The binder covered a surface of a bacterial C_GCAxxG_C_C family protein made mostly of loops, with parts of helices alongside. Two of these loops each offered a methionine for packing, flanked by polar side chains and backbone groups available for hydrogen bonds.

Target sequence: MSRISLGDEKHKKGYSCSQAVACVFCDEMGLDEETVFKLTEGFGAGMADMQGVCGALSGAAMVIGMKNSTANLGQPDSKAATMKTVRELVAKFRDMNGSTICKDLKGMETGKVLRSCPGCIEDAIKLTEEALAKMEE

Starting binder, a 118-residue nanobody: QGQLVESGGGLVQPGGSLRLSCADAGDGFDIFFMAWYRQAPGKERELVARISSDGDPKYADFVKGRFTISRDNAKSTLYLQMNSLKPEDTAMYYCARIDILKDGQFYWGQGTRVTVSA

Residues are numbered sequentially along each chain, not by an antibody scheme. All structures were models, and every effect on binding was computed from them rather than measured.

At the start, the binder's F33 in CDR1, K58 in CDR2 and I100 in CDR3 met the target loop around M50. Framework residues Y37 and L47, with CDR3's F106, met the loop around target M108. Binder D103, also in CDR3, reached target H11, S16, C17 and C117. Each design was built on and compared with the best so far, called the reference.

## Design 1: F33Y+I98H

The F33Y+I98H variant showed essentially unchanged predicted binding. In CDR3, I98 had only grazed target M50 and M108, whereas histidine rested against both and against K106. Binder residue 33 moved from target D49 to M108, while binder Y37 and F106 lost their packing there. Gains and losses may have cancelled, and the starting design remained the reference.

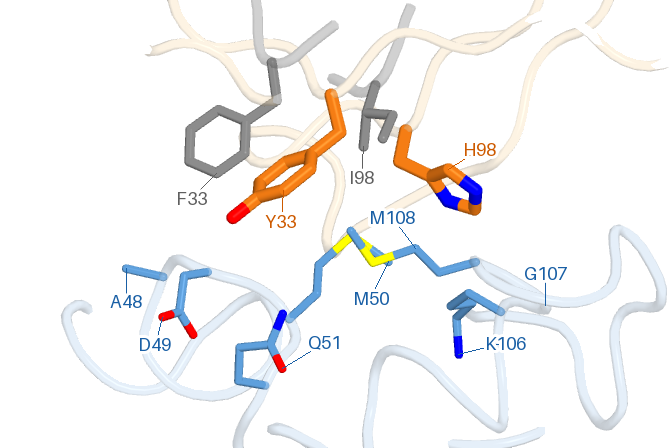
I98H and F33Y near target D49, M50, K106 and M108, with old side chains in gray, new ones in orange and target residues in blue. The close-ups each come from a single predicted structure, whose polar contacts are dashed; the text goes by what most predictions agree on, which may be fewer bonds.

## Design 2: D103V+F106E

Against the target, D103V+F106E was predicted to perform far worse than the reference. Binder D103 had hydrogen-bonded to target H11 and the C17 backbone, and F106 had lain against target M108. Valine's side chain cannot make such bonds, and glutamate is a poor partner for methionine. Either could have been responsible, since the variant had no reliable pose to inspect.

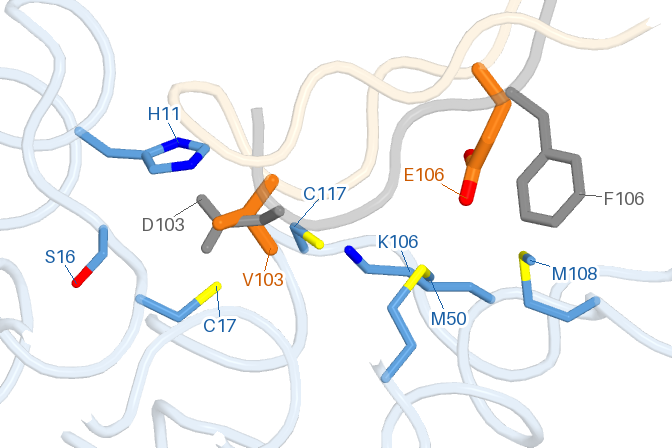
D103V and F106E with target H11, S16, C17 and M108.

## Design 3: I98H+Q105E

With I98H+Q105E, the binder was predicted to bind about as tightly as before. H98 again met target M50, K106 and M108, and E105 in CDR3 brushed target C117, where glutamine had made no lasting contact. Binder R50 gained a salt bridge to target E109, but binder Y37 and F106 again stopped packing against target M108. The pair was not kept.

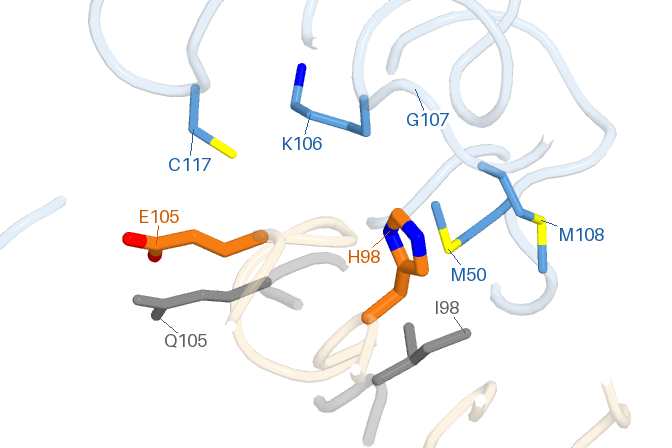
I98H and Q105E with target M50, K106, M108 and C117.

## Design 4: G104R

The G104R variant showed greatly reduced predicted binding. This CDR3 glycine had only skimmed target A45 and M50, yet with arginine there the binder could not be placed reliably. Glycine fits tight spaces and allows backbone angles that other residues resist, so the loop probably depended on one of these properties.

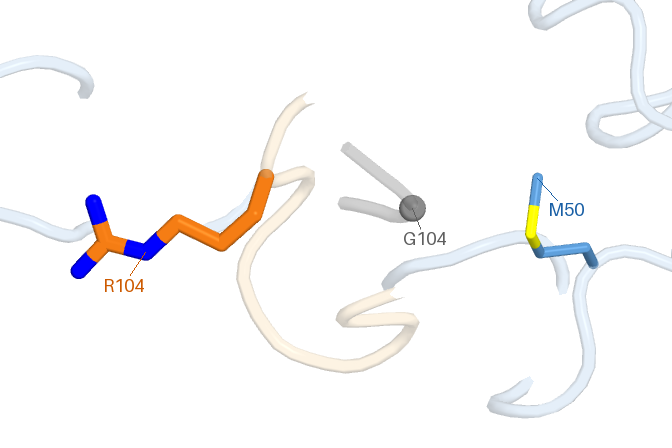
G104R laid onto the reference pose, beside target M50.

## Design 5: G28H+D30E+F33Y+F106L

In the predictions, G28H+D30E+F33Y+F106L performed on par with the reference. CDR1 positions 28 and 30 made no steady contact before or after. Y33 only lightly touched target D49 and M108, and L106 traded phenylalanine's packing against target M108 for glancing contact with K106 and G107. The looser contacts carried no evident net cost, and the reference stood.

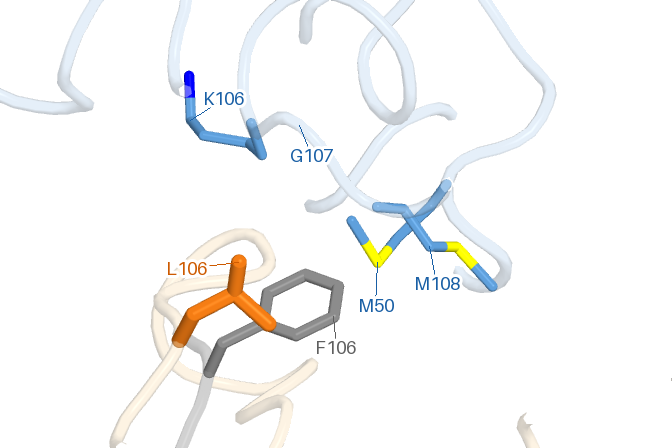
F106L with target M50, K106, G107 and M108.

## Design 6: R50K+K58R+I100V+F106P

With R50K+K58R+I100V+F106P, the binder was expected to bind less tightly. In the reference, CDR2's R50 had grazed target Q51 and M108, K58 had hydrogen-bonded to target Q51, and I100 had packed against target A48 and M50. No dependable pose emerged for the variant. Three replacements were conservative, while proline removed an aromatic ring and may have distorted CDR3, but their effects could not be separated.

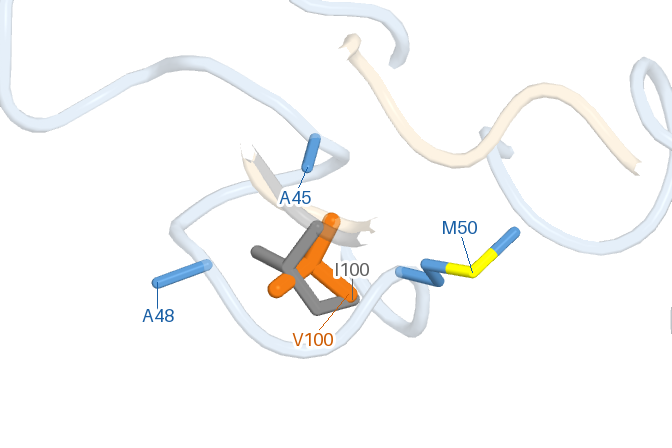
I100V with target A45, A48 and M50.

## Design 7: F33Y+I98H+Q105E+F106L

The F33Y+I98H+Q105E+F106L variant showed improved predicted binding and became the reference. The pose shifted. Y33, with the hydroxyl that phenylalanine lacked, hydrogen-bonded to the backbone of target D49 and lay against M108. H98 packed against target M50, K106 and M108, and E105 settled against target C117, while L106 had no steady contact.

Elsewhere, binder R50 formed a salt bridge with target E109, and binder Y37 left target M108 for G111. Each replacement had already appeared in a design with no net effect, so the benefit seemed to come from the combination.

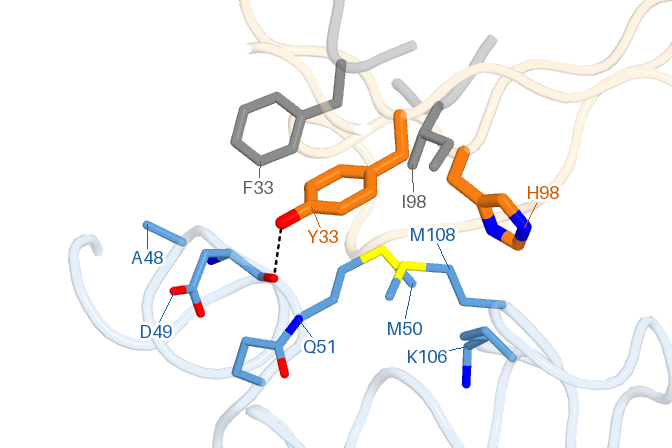
I98H and F33Y with target D49, M50, Q51, K106 and M108.

## Design 8: D30E+S53G

Against the target, D30E+S53G was computed to perform better than the reference, and both replacements were carried forward. Neither position, in CDR1 and CDR2 respectively, had a steady target contact before or after. Binder Y37 gained hydrogen bonds to the backbone of target G107 and M108 and packed against T110, while binder D103 lost its bond to target H11. The benefit was presumably indirect, and the contacts did not reveal which replacement supplied it.

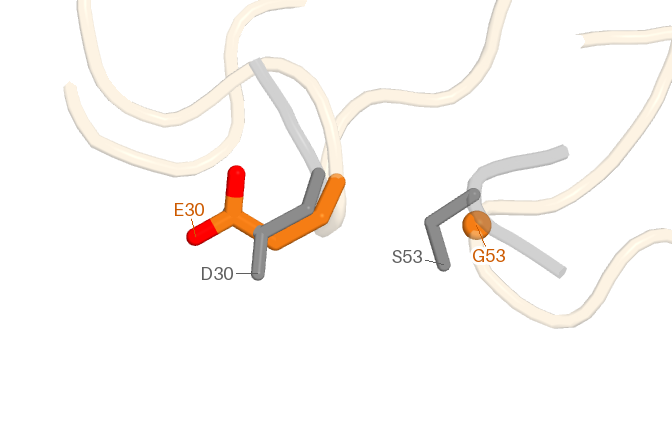
D30E and S53G, with no target residue close enough to be drawn.

## Design 9: D103I+G104Y

With D103I+G104Y, the binder was predicted to bind far less tightly. D103 had been hydrogen-bonded to the backbone of target C17 and A45, which an isoleucine side chain could not reproduce. Tyrosine put a large ring where glycine had lain close to target A45, M50 and K106. No trustworthy pose was found, so lost bonds and crowding were only likely explanations.

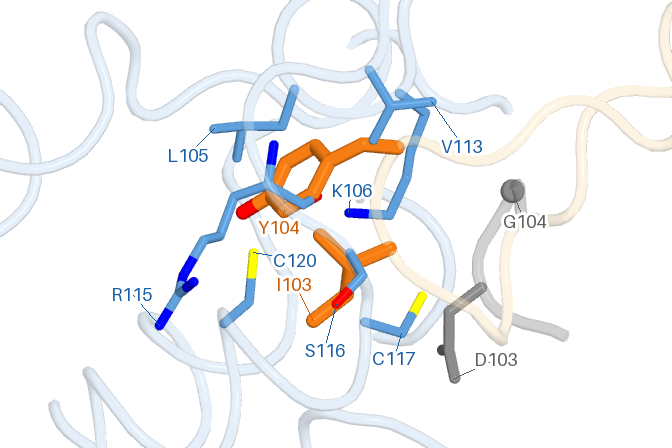
D103I and G104Y laid onto the reference pose, with target K106, V113, S116 and C117.

## Design 10: K102D+D103P+G104R+L106Y

The K102D+D103P+G104R+L106Y variant showed sharply reduced predicted binding. In the reference, K102 had grazed target C117, and L106 had come to rest against target G111 and V113. The design reversed a charge, enlarged that leucine and again removed both D103 and G104. It yielded no reliable pose. Given design 4, G104R might have sufficed to cause the loss.

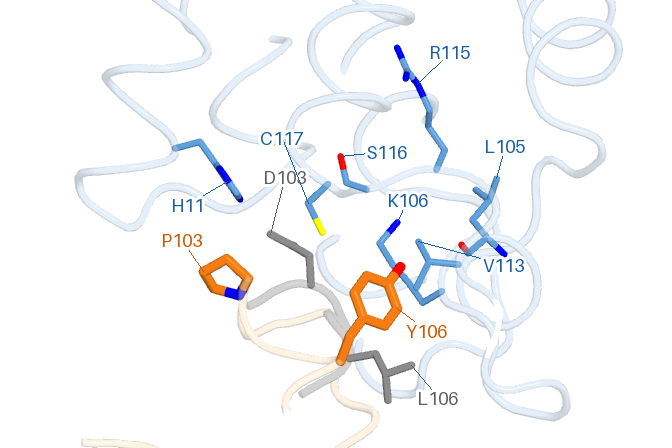
D103P and L106Y laid onto the reference pose, with target H11, K106, V113 and C117.

## Design 11: D103I+E105I

In the model, D103I+E105I performed far worse than the reference. Both acidic residues had hydrogen-bonded to the target backbone, D103 at C17 and A45, and E105 at C117. The variant could not be positioned with confidence even though G104 was intact, which suggested that this stretch of CDR3 needed polar groups as well as its glycine.

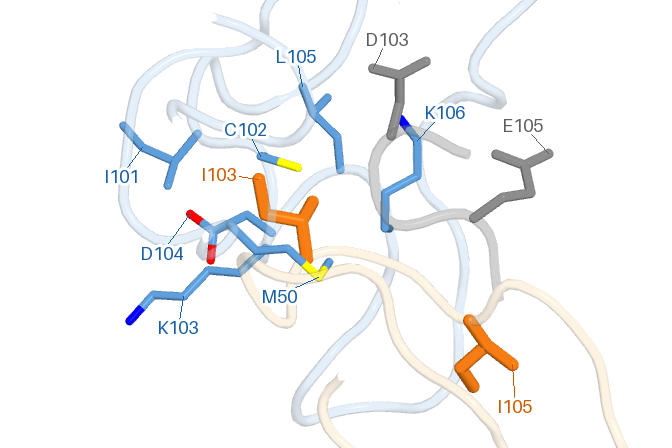
D103I and E105I laid onto the reference pose, with target M50, C102 and K106.

## Design 12: F32N

With F32N, the binder was predicted to bind more tightly, and this design became the reference. Neither residue at this CDR1 position made steady contact with the target. Neighbouring Y33, however, gained a hydrogen bond to target Q51, and binder K58 packed against target E109 as binder R50 lost its salt bridge there. The smaller, polar asparagine may have let CDR1 present Y33 more favorably.

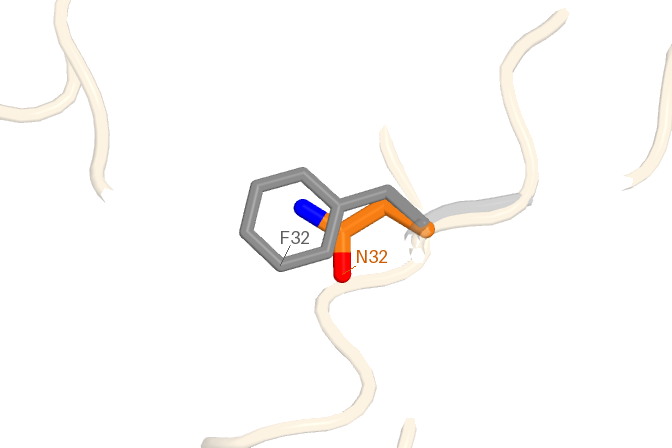
F32N, with no target residue near enough to be shown.

## Design 13: Y33L

The Y33L variant showed reduced predicted binding. Leucine still lay against target M108, but it lost tyrosine's packing against target D49 and its hydrogen bonds to the D49 backbone and Q51. The salt bridge from binder R50 to target E109 returned without making up the difference. Hydrophobic contact alone apparently served this site less well than a ring with a polar tip.

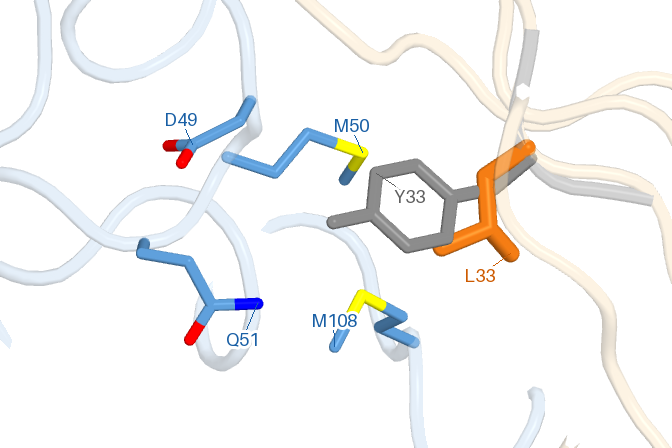
Y33L with target D49, M50, Q51 and M108.

## Design 14: Y33R+R50E+K58L+G104L

Against the target, Y33R+R50E+K58L+G104L was predicted to fare far worse than the reference. Y33 had linked the two methionine loops, R50 had packed against target M108, and K58 had formed a salt bridge with target E109. The variant lost positive charges near that glutamate, added a negative one and gave position 104 a side chain. Without a dependable pose, no single cause could be identified.

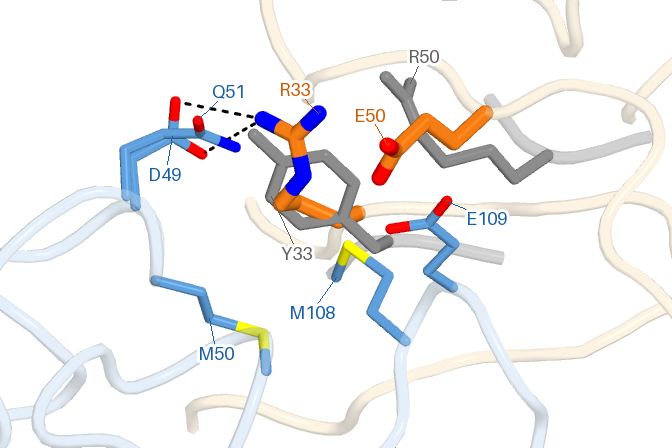
Y33R and R50E with target D49, Q51, M108 and E109.

## Design 15: D56T+H98W+L101V+K102R

With D56T+H98W+L101V+K102R, the binder was expected to bind less tightly. W98 kept histidine's partners and added target G107 and a hydrogen bond to the target K106 backbone. Binder positions 56 and 101 still made no steady contact, and R102 grazed target C117 as lysine had. Binder Y37, however, lost its bond to the target M108 backbone and its packing against T110, while binder R50 gained polar contacts with target M108 and E109. The larger ring may have disturbed the framework's fit, although it was never tested alone.

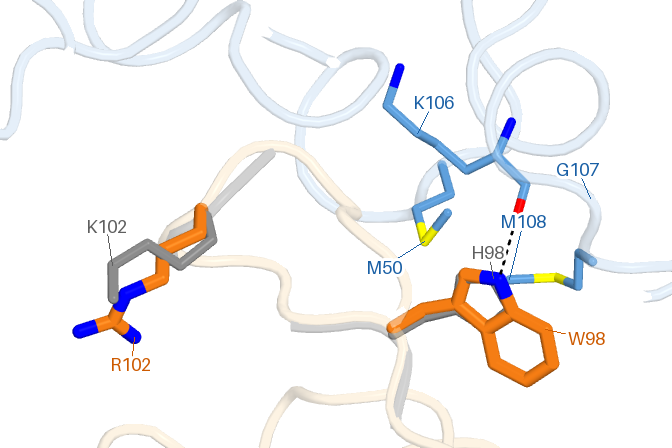
H98W and K102R with target M50, K106, G107 and M108.

## What the predictions favored

The best was design 12, which carried D30E+F32N+F33Y+S53G+I98H+Q105E+F106L. It was predicted to bind far better than the starting nanobody, with a confidently modelled interface.

Final sequence: QGQLVESGGGLVQPGGSLRLSCADAGDGFEINYMAWYRQAPGKERELVARISGDGDPKYADFVKGRFTISRDNAKSTLYLQMNSLKPEDTAMYYCARHDILKDGELYWGQGTRVTVSA

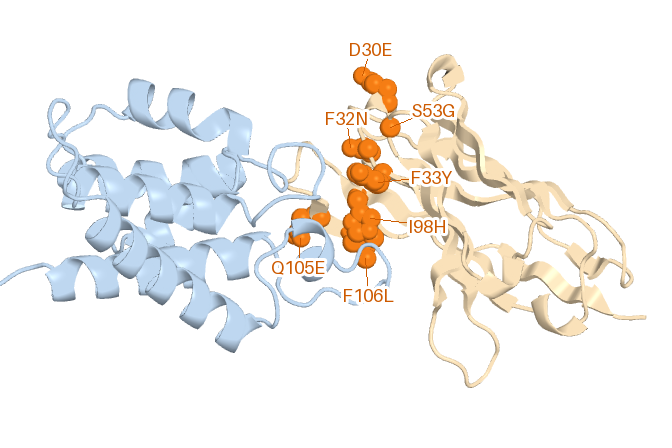
The whole final complex, with the target in pale blue, the binder in pale orange and side chains that differ from the start as orange spheres.

The predictions favored a binder that packed around target M50 and M108 while hydrogen-bonding to nearby backbone. Tyrosine at binder position 33 did both, accompanied by a medium-sized ring at H98 and an aliphatic side chain at I100. In CDR3, acidic D103 and E105 bonded to the target backbone on either side of G104, and hydrophobic L106 lay against target G111 and V113.

The framework shared the interface. Binder Y37 bonded to the backbone of target G107, M108 and G111, with binder L47, W108 and CDR2's R50 packing along the same loop. Complementary charges paired binder K58 with target E109 and binder E44 with target K112. Away from direct contact, asparagine was preferred to phenylalanine at binder position 32, and E30 with G53 helped as a pair.

The clearest replacements to avoid were G104R and Y33L, each unfavorable alone. Every design that replaced D103 also fared far worse, though always with other changes. The predictions therefore favored keeping the binder's aspartate at 103, glycine at 104 and tyrosine at 33, and against this target they gave no support to trading those residues for hydrophobic ones.